# Substitutions in a minibinder against Drosophila tissue inhibitor of metalloproteinase

The starting design was a helical minibinder of 74 residues that took up no well-defined position on its target, the NTR domain of tissue inhibitor of metalloproteinase from Drosophila melanogaster. Nothing here was measured; every structure and outcome is a computed prediction.

Target sequence: CSCMPSHPQTHFAQADYVVQLRVLRKSDTIEPGRTTYKVHIKRTYKATSEARRMLRDGRLSTPQDDAMCGINLDLGKVYIVAGRMPTLNICSYYKEYTRMTITERHGFSGGYAKATNC

Starting binder sequence: NLYERFLDALVDEMDKLGSKAVKKISDKKAEKVFKKVEKKGFSDKEAEKAGIKIAELYANGGDEKDFEKFLKSL

The two are predicted to dock like this:
């Protein structure tokens, strides 16, 4: 599985949701073939109405199989995640918040929304 | 985590203030402030306040001298 690199601003522009979340737990038994992450949504930077509804329970899933482009998140860590509904894969944006630059953090917090035509 | 609280507060205030001057806040400057916050054993609320104050400093026209003064005041 491979994915073309994109600038974070592009991920923001194309995403159905962009959130800051803390990873609480994971389970491989809720949905066959998938890993489900239970998360606490700390902030919502962007979300369609449908995305808000589907994320209400604080759950995101990813394929278990690497051939289906699944990803791993570390428990207890905070990420910014930008994606299309409702699945995470290697083409989603996901980055541990404390490893981001101030510029990236500010971009997701408000700067990228103001520059929607980038 | 204390670093996350500091960063959240700093970034939120930068966005709220909307000033181009807050872009002068570099990763290195933020790191310097946090090292003091960590060394002094700040609480979550105190760390958040430090993040807010650095953003306000630059938004109010602060320069490098003002930053160094702020850093020493921690």

All substitutions were made in the binder, and each variant was compared with its parent, the best design up to that point.

(1) Changing valine 11 to tyrosine, methionine 14 to tyrosine and aspartate 15 to glutamine gave a variant that ranked worse. All three lay in helix 1. Neither design could be placed reliably on the target, so contacts offered no explanation, and the starting design remained the parent.

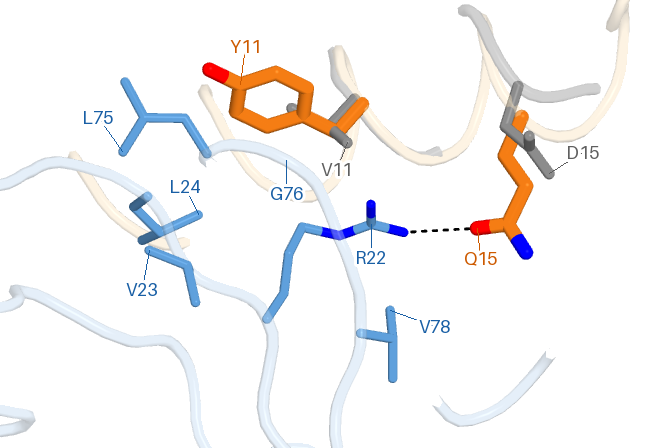
Valine 11 to tyrosine and aspartate 15 to glutamine near target Arg22, Leu24 and Val78, with the parent overlaid on the variant's pose (old side chains gray, new orange, target blue). In every panel, a dashed line is a polar contact in that particular model; some don't hold up in repeat predictions, and the text doesn't count them.

(2) Aspartate 8 to isoleucine, aspartate 15 to asparagine and aspartate 44 to glutamate had a positive predicted effect. Helix 1 now had a defined position, with Ile8 against target Gln20 and Tyr97 and Asn15 against target Ser109; Glu44, in helix 4, made no lasting contact. Removing two negative charges from helix 1 may have eased its approach, although no substitution was tested alone. This variant became the parent.

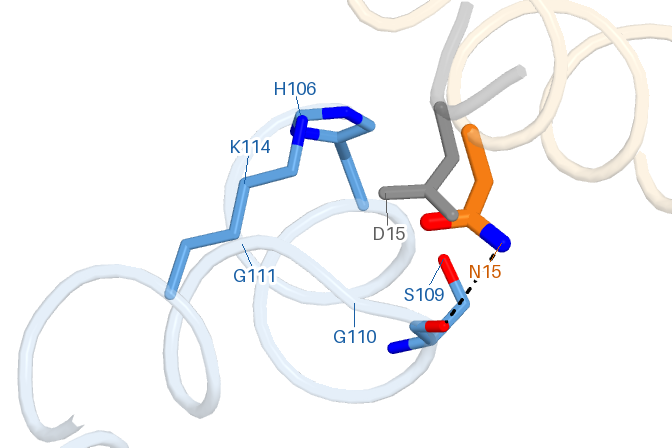
Aspartate 15 to asparagine beside target His106, Ser109 and Lys114.

(3) With tyrosine 3 to aspartate, isoleucine 8 to phenylalanine and alanine 30 to glutamate, the design ranked far worse. In the parent, Tyr3 rested on target Thr98, Ile8 met target Gln20 and Tyr97, and Ala30 grazed target Ile102. The variant had no dependable placement, perhaps because two helix 1 contacts were disturbed at once, and was discarded.

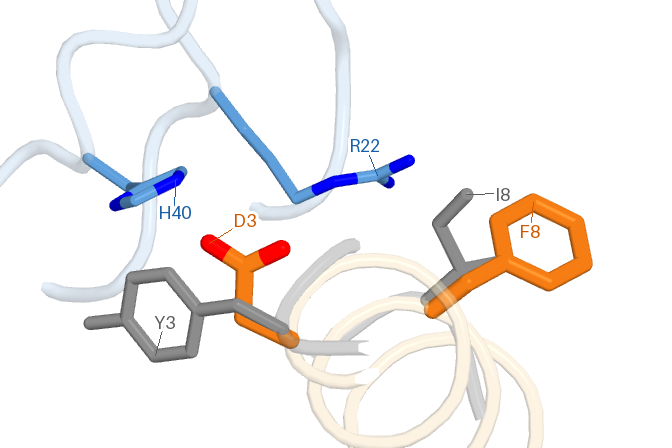
Isoleucine 8 to phenylalanine and tyrosine 3 to aspartate near target Arg22 and His40, with the parent overlaid on the variant's pose.

(4) Aspartate 12 to tyrosine, isoleucine 25 to leucine and serine 26 to tyrosine were expected to hurt greatly and were not kept. Binder Asp12 had formed a salt bridge with target Arg43, whereas the two loop residues only brushed target Ile102. Losing that charge pair could explain why the variant no longer docked convincingly, though added bulk in the loop may have contributed.

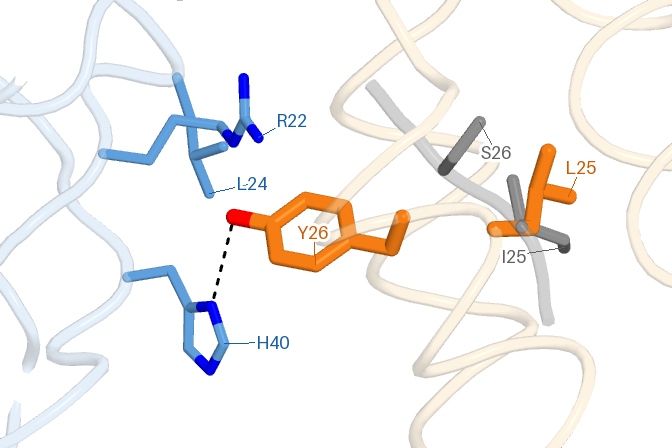
Serine 26 to tyrosine and isoleucine 25 to leucine near target Arg22, Leu24 and His40, with the parent superimposed.

(5) Lysine 29 to histidine, alanine 30 to valine and glycine 51 to alanine ranked far better, and all were carried forward. In helix 3, Val30 packed against target Ile102, which alanine had scarcely reached. Binder Leu10 also gained packing there, while binder Asp27 lost it. A more hydrophobic surround for that isoleucine was a plausible cause, but binder His29 and Ala51, though without steady contacts, might have helped through the fold.

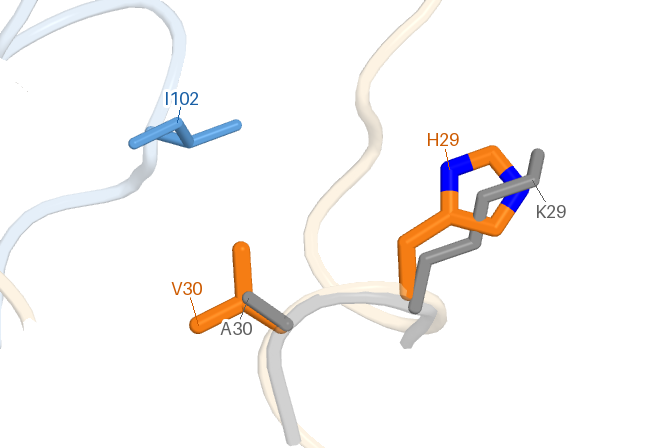
Alanine 30 to valine and lysine 29 to histidine, shown with target Ile102.

(6) The predicted effect of isoleucine 8 to glutamine with asparagine 15 to tyrosine was negative. Gln8 hydrogen-bonded to target Gln20, Arg43 and Tyr97, but Tyr15 traded hydrogen bonds with target Ser109 for contact with target Gly110, and binder Leu7 lost its packing against target Tyr97. The new bonds apparently did not offset these losses, and the parent stood.

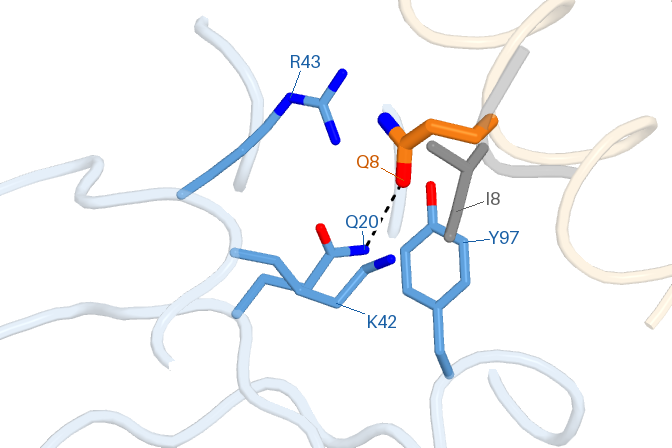
Isoleucine 8 to glutamine among target Gln20, Arg43 and Tyr97.

(7) Valine 22 to asparagine, lysine 23 to glutamine and serine 26 to threonine left the ranking essentially unchanged and were not adopted. Binder positions 22 and 26 still only skimmed target His106 and Ile102, respectively. Gln23 gave up the lysine's packing against target His106, suggesting that this helix 2 contact mattered little.

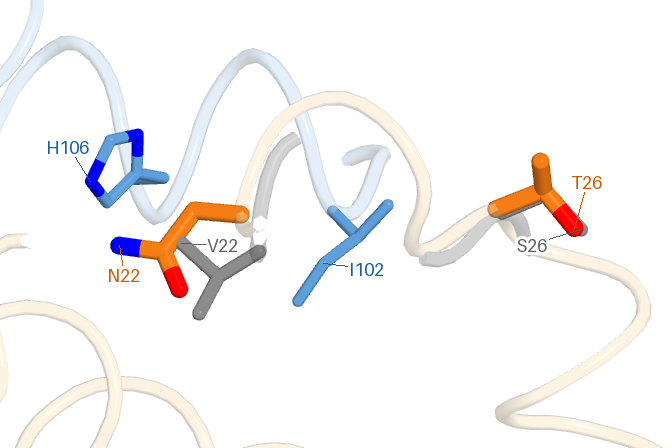
Valine 22 to asparagine and serine 26 to threonine near target Ile102 and His106.

(8) Leucine 10 to valine with valine 30 to isoleucine had a roughly neutral predicted effect. Both new side chains made only marginal contact with target Ile102, and binder Ile8 slipped off target Gln20. Binder Asp27 regained its packing against target Ile102, possibly in compensation. The parent was retained.

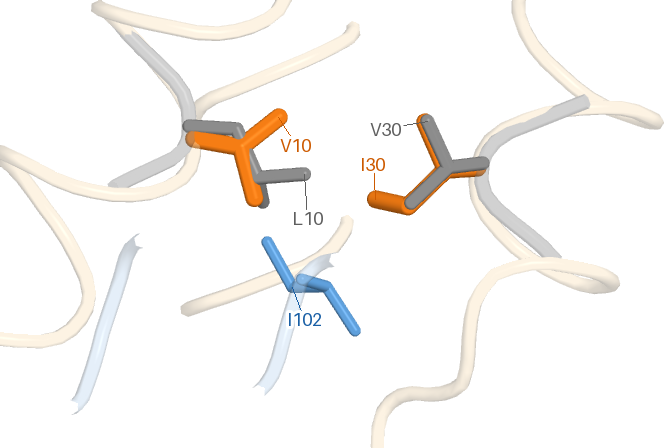
Leucine 10 to valine and valine 30 to isoleucine around target Ile102.

(9) Glutamate 4 to lysine and asparagine 15 to alanine were predicted to diminish binding sharply. Glu4 had paired with target Arg22 and lain against target Val78, while Asn15 had hydrogen-bonded to target Ser109. Lysine would be expected to repel the arginine, and alanine has no polar side chain. The variant lacked a credible pose and was dropped.

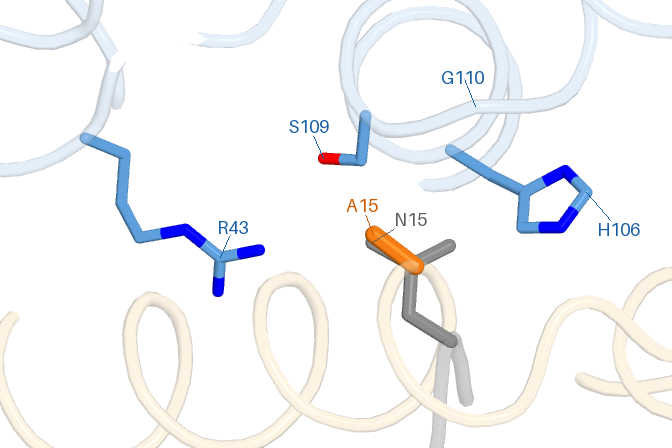
Asparagine 15 to alanine with target His106, Ser109 and Gly110.

(10) The variant carrying tyrosine 3 to glutamine and asparagine 15 to leucine ranked better and became the parent. Gln3 preserved the contact with target Thr98. Leu15 gave up the hydrogen bonds to target Ser109 but lay across target His106, Ser109 and Gly110, and made a backbone hydrogen bond to target Lys114. This broader packing may have outweighed the lost bonds, although the two substitutions were not separated.

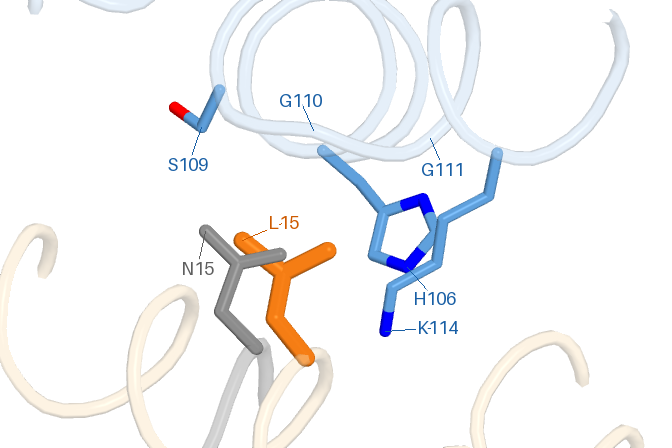
Asparagine 15 to leucine beside target His106, Ser109, Gly110 and Lys114.

(11) Leucine 15 to proline, lysine 32 to glutamate and alanine 47 to valine had a strongly negative predicted effect and were set aside. Pro15 retained only the backbone bond to target Lys114, and binder Leu10 came away from target Ile102. New packing by binder Val22 and Asp27 seemingly could not compensate, and proline may also have distorted helix 1. Binder positions 32 and 47 had no persistent contacts in either design.

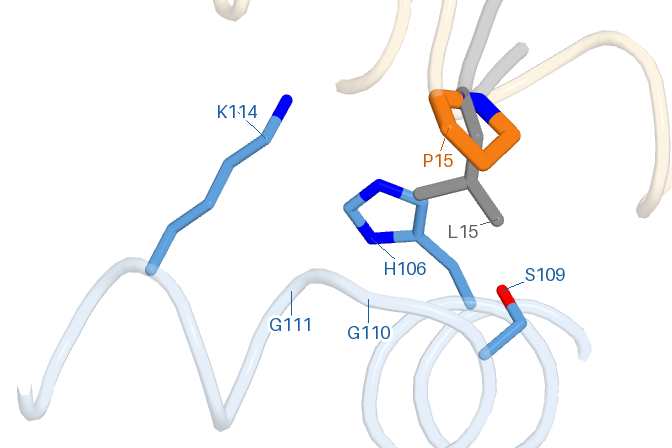
Leucine 15 to proline near target His106, Ser109, Gly110 and Lys114.

(12) Isoleucine 8 to tyrosine with leucine 15 to glutamate ranked far worse, leaving the parent in place. Tyr8 kept the isoleucine's partners and added target Lys42, while Glu15 formed a hydrogen bond to target His106 and a salt bridge to target Lys114. However, most of the leucine's packing disappeared, as did that of binder Glu4 against target Val78. The polar gains may not have repaid the cost of stripping water from a charged group.

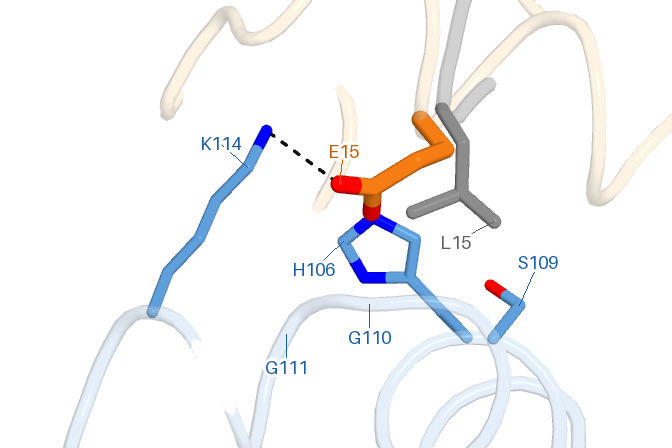
Leucine 15 to glutamate with target His106, Gly110 and Lys114.

(13) Glutamine 3 to serine, glutamate 4 to aspartate and serine 26 to isoleucine were expected to hurt substantially. Gln3 had contacted target Thr98, Glu4 had bridged to target Arg22, and Ser26 had just reached target Ile102. The shorter helix 1 side chains might have fallen short of their partners, but the pose was too uncertain to tell. None was kept.

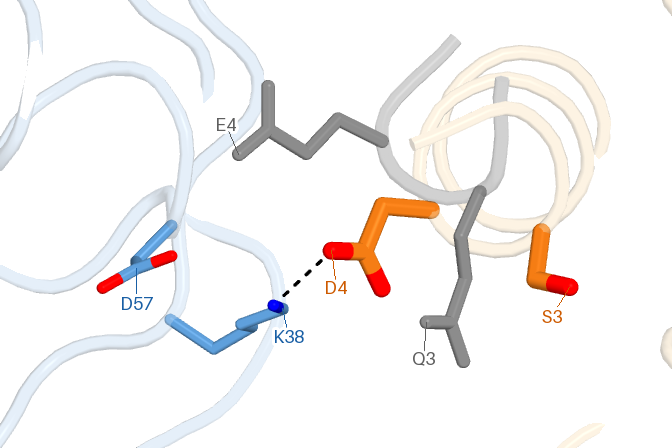
Glutamate 4 to aspartate and glutamine 3 to serine near target Lys38 and Asp57, with the parent superimposed.

(14) After isoleucine 8 to aspartate, isoleucine 54 to leucine and glutamate 68 to lysine, the design ranked about the same, and the parent was retained. Asp8 hydrogen-bonded to target Gln20 and Tyr97 and packed against target Arg43 and Tyr97; the other two positions had no regular partners. Binder Glu4 gained a salt bridge to target Lys42, and binder Val22 met target His106. The original aspartate was thus tolerated here, which cautioned against crediting Ile8 alone for variant 2.

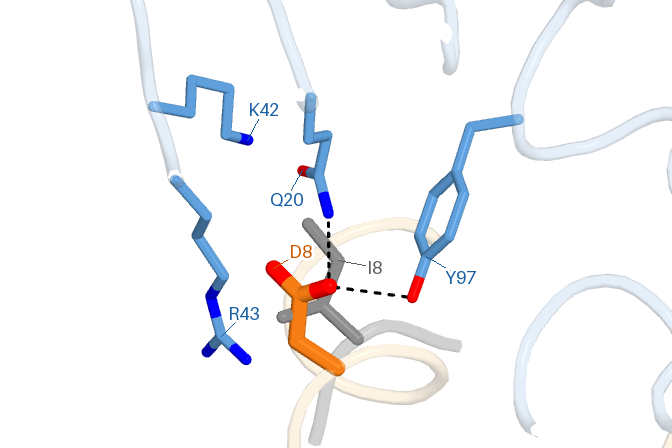
Isoleucine 8 to aspartate among target Gln20, Lys42, Arg43 and Tyr97.

(15) Methionine 14 to serine and isoleucine 25 to methionine were predicted to diminish binding greatly and were rejected. Met14 had spanned target Ile102 and His106, whereas Ile25 was peripheral. Serine was probably too small to cover that surface, which would fit the loss of a defined pose.

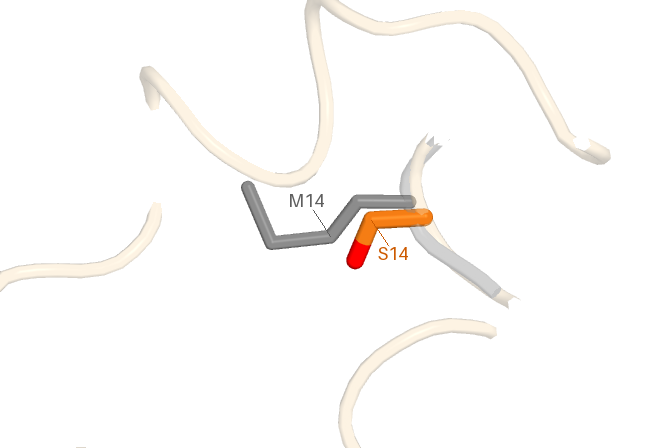
Methionine 14 to serine, with the parent superimposed and no target residue near enough to draw.

(16) Leucine 7 to valine, leucine 15 to alanine and aspartate 66 to glutamate ranked far worse and went no further. Leu7 had nestled against target Tyr97, Thr98 and Arg105, and Leu15 against target His106, Ser109 and Gly110; Asp66, in helix 5, had no stable contact. Trimming both leucines probably removed too much packing, and no reliable placement remained.

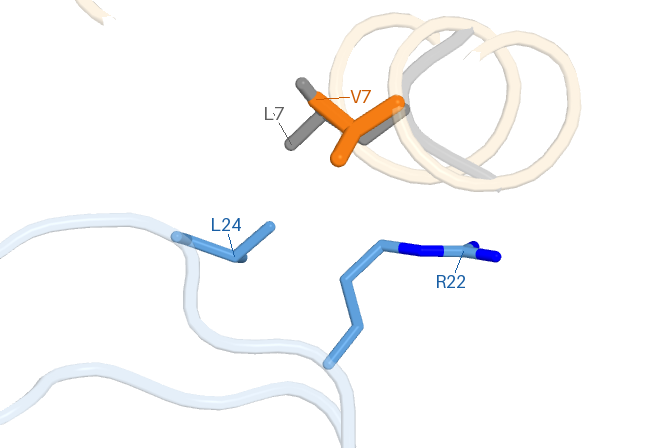
Leucine 7 to valine near target Arg22 and Leu24, with the parent superimposed.

(17) For leucine 7 to serine, methionine 14 to histidine and aspartate 27 to methionine, the predicted effect was strongly negative. Two hydrophobic contact residues of helix 1 became polar, and the binder lost Asp27, which had touched target Thr101 and hydrogen-bonded to the backbone of target Ile102. Any of these could have left the pose undefined, and the variant was discarded.

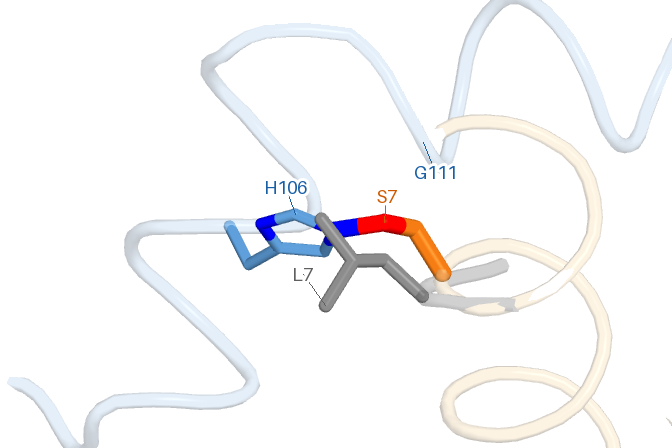
Leucine 7 to serine near target His106 and Gly111, with the parent superimposed.

The best design overall was variant 10, which ranked far better than the start and had a moderately confident predicted interface. Its retained substitutions gave Gln3, Ile8, Leu15, His29, Val30, Glu44 and Ala51.

Final binder sequence: NLQERFLIALVDEMLKLGSKAVKKISDKHVEKVFKKVEKKGFSEKEAEKAAIKIAELYANGGDEKDFEKFLKSL

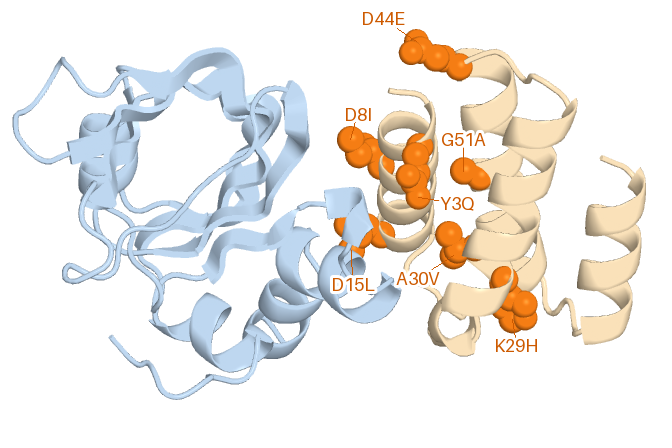
The final complex, with the target pale blue, the binder pale orange and side chains that differ from the start as orange spheres.

The predictions favored an interface carried by binder helix 1, built around sizeable aliphatic side chains. Leu7 covered target Tyr97, Thr98 and Arg105, Val11 met target Arg105, and Leu10 and Met14 packed against target Ile102. Leucine was the most promising residue tried at binder position 15, facing target His106, Ser109 and Gly110, and asparagine was workable. Acidic Glu4 and Asp12 paired with target Arg22 and Arg43, while helix 3 supplied Asp27 to bond with the backbone of target Ile102, with Val30 a possible help nearby. Binder position 3 accepted tyrosine or glutamine, and position 8 isoleucine or aspartate.

With the caveat that substitutions always came in groups, the predictions disfavored reversing or shortening the acid at binder position 4, removing the one at 12, placing smaller or polar residues at 7 and 14, and putting aromatic rings at 8. Alanine, proline, glutamate, glutamine and tyrosine at 15 appeared only in variants that ranked worse, and extra polar contacts did not rescue designs that had lost packing along helix 1.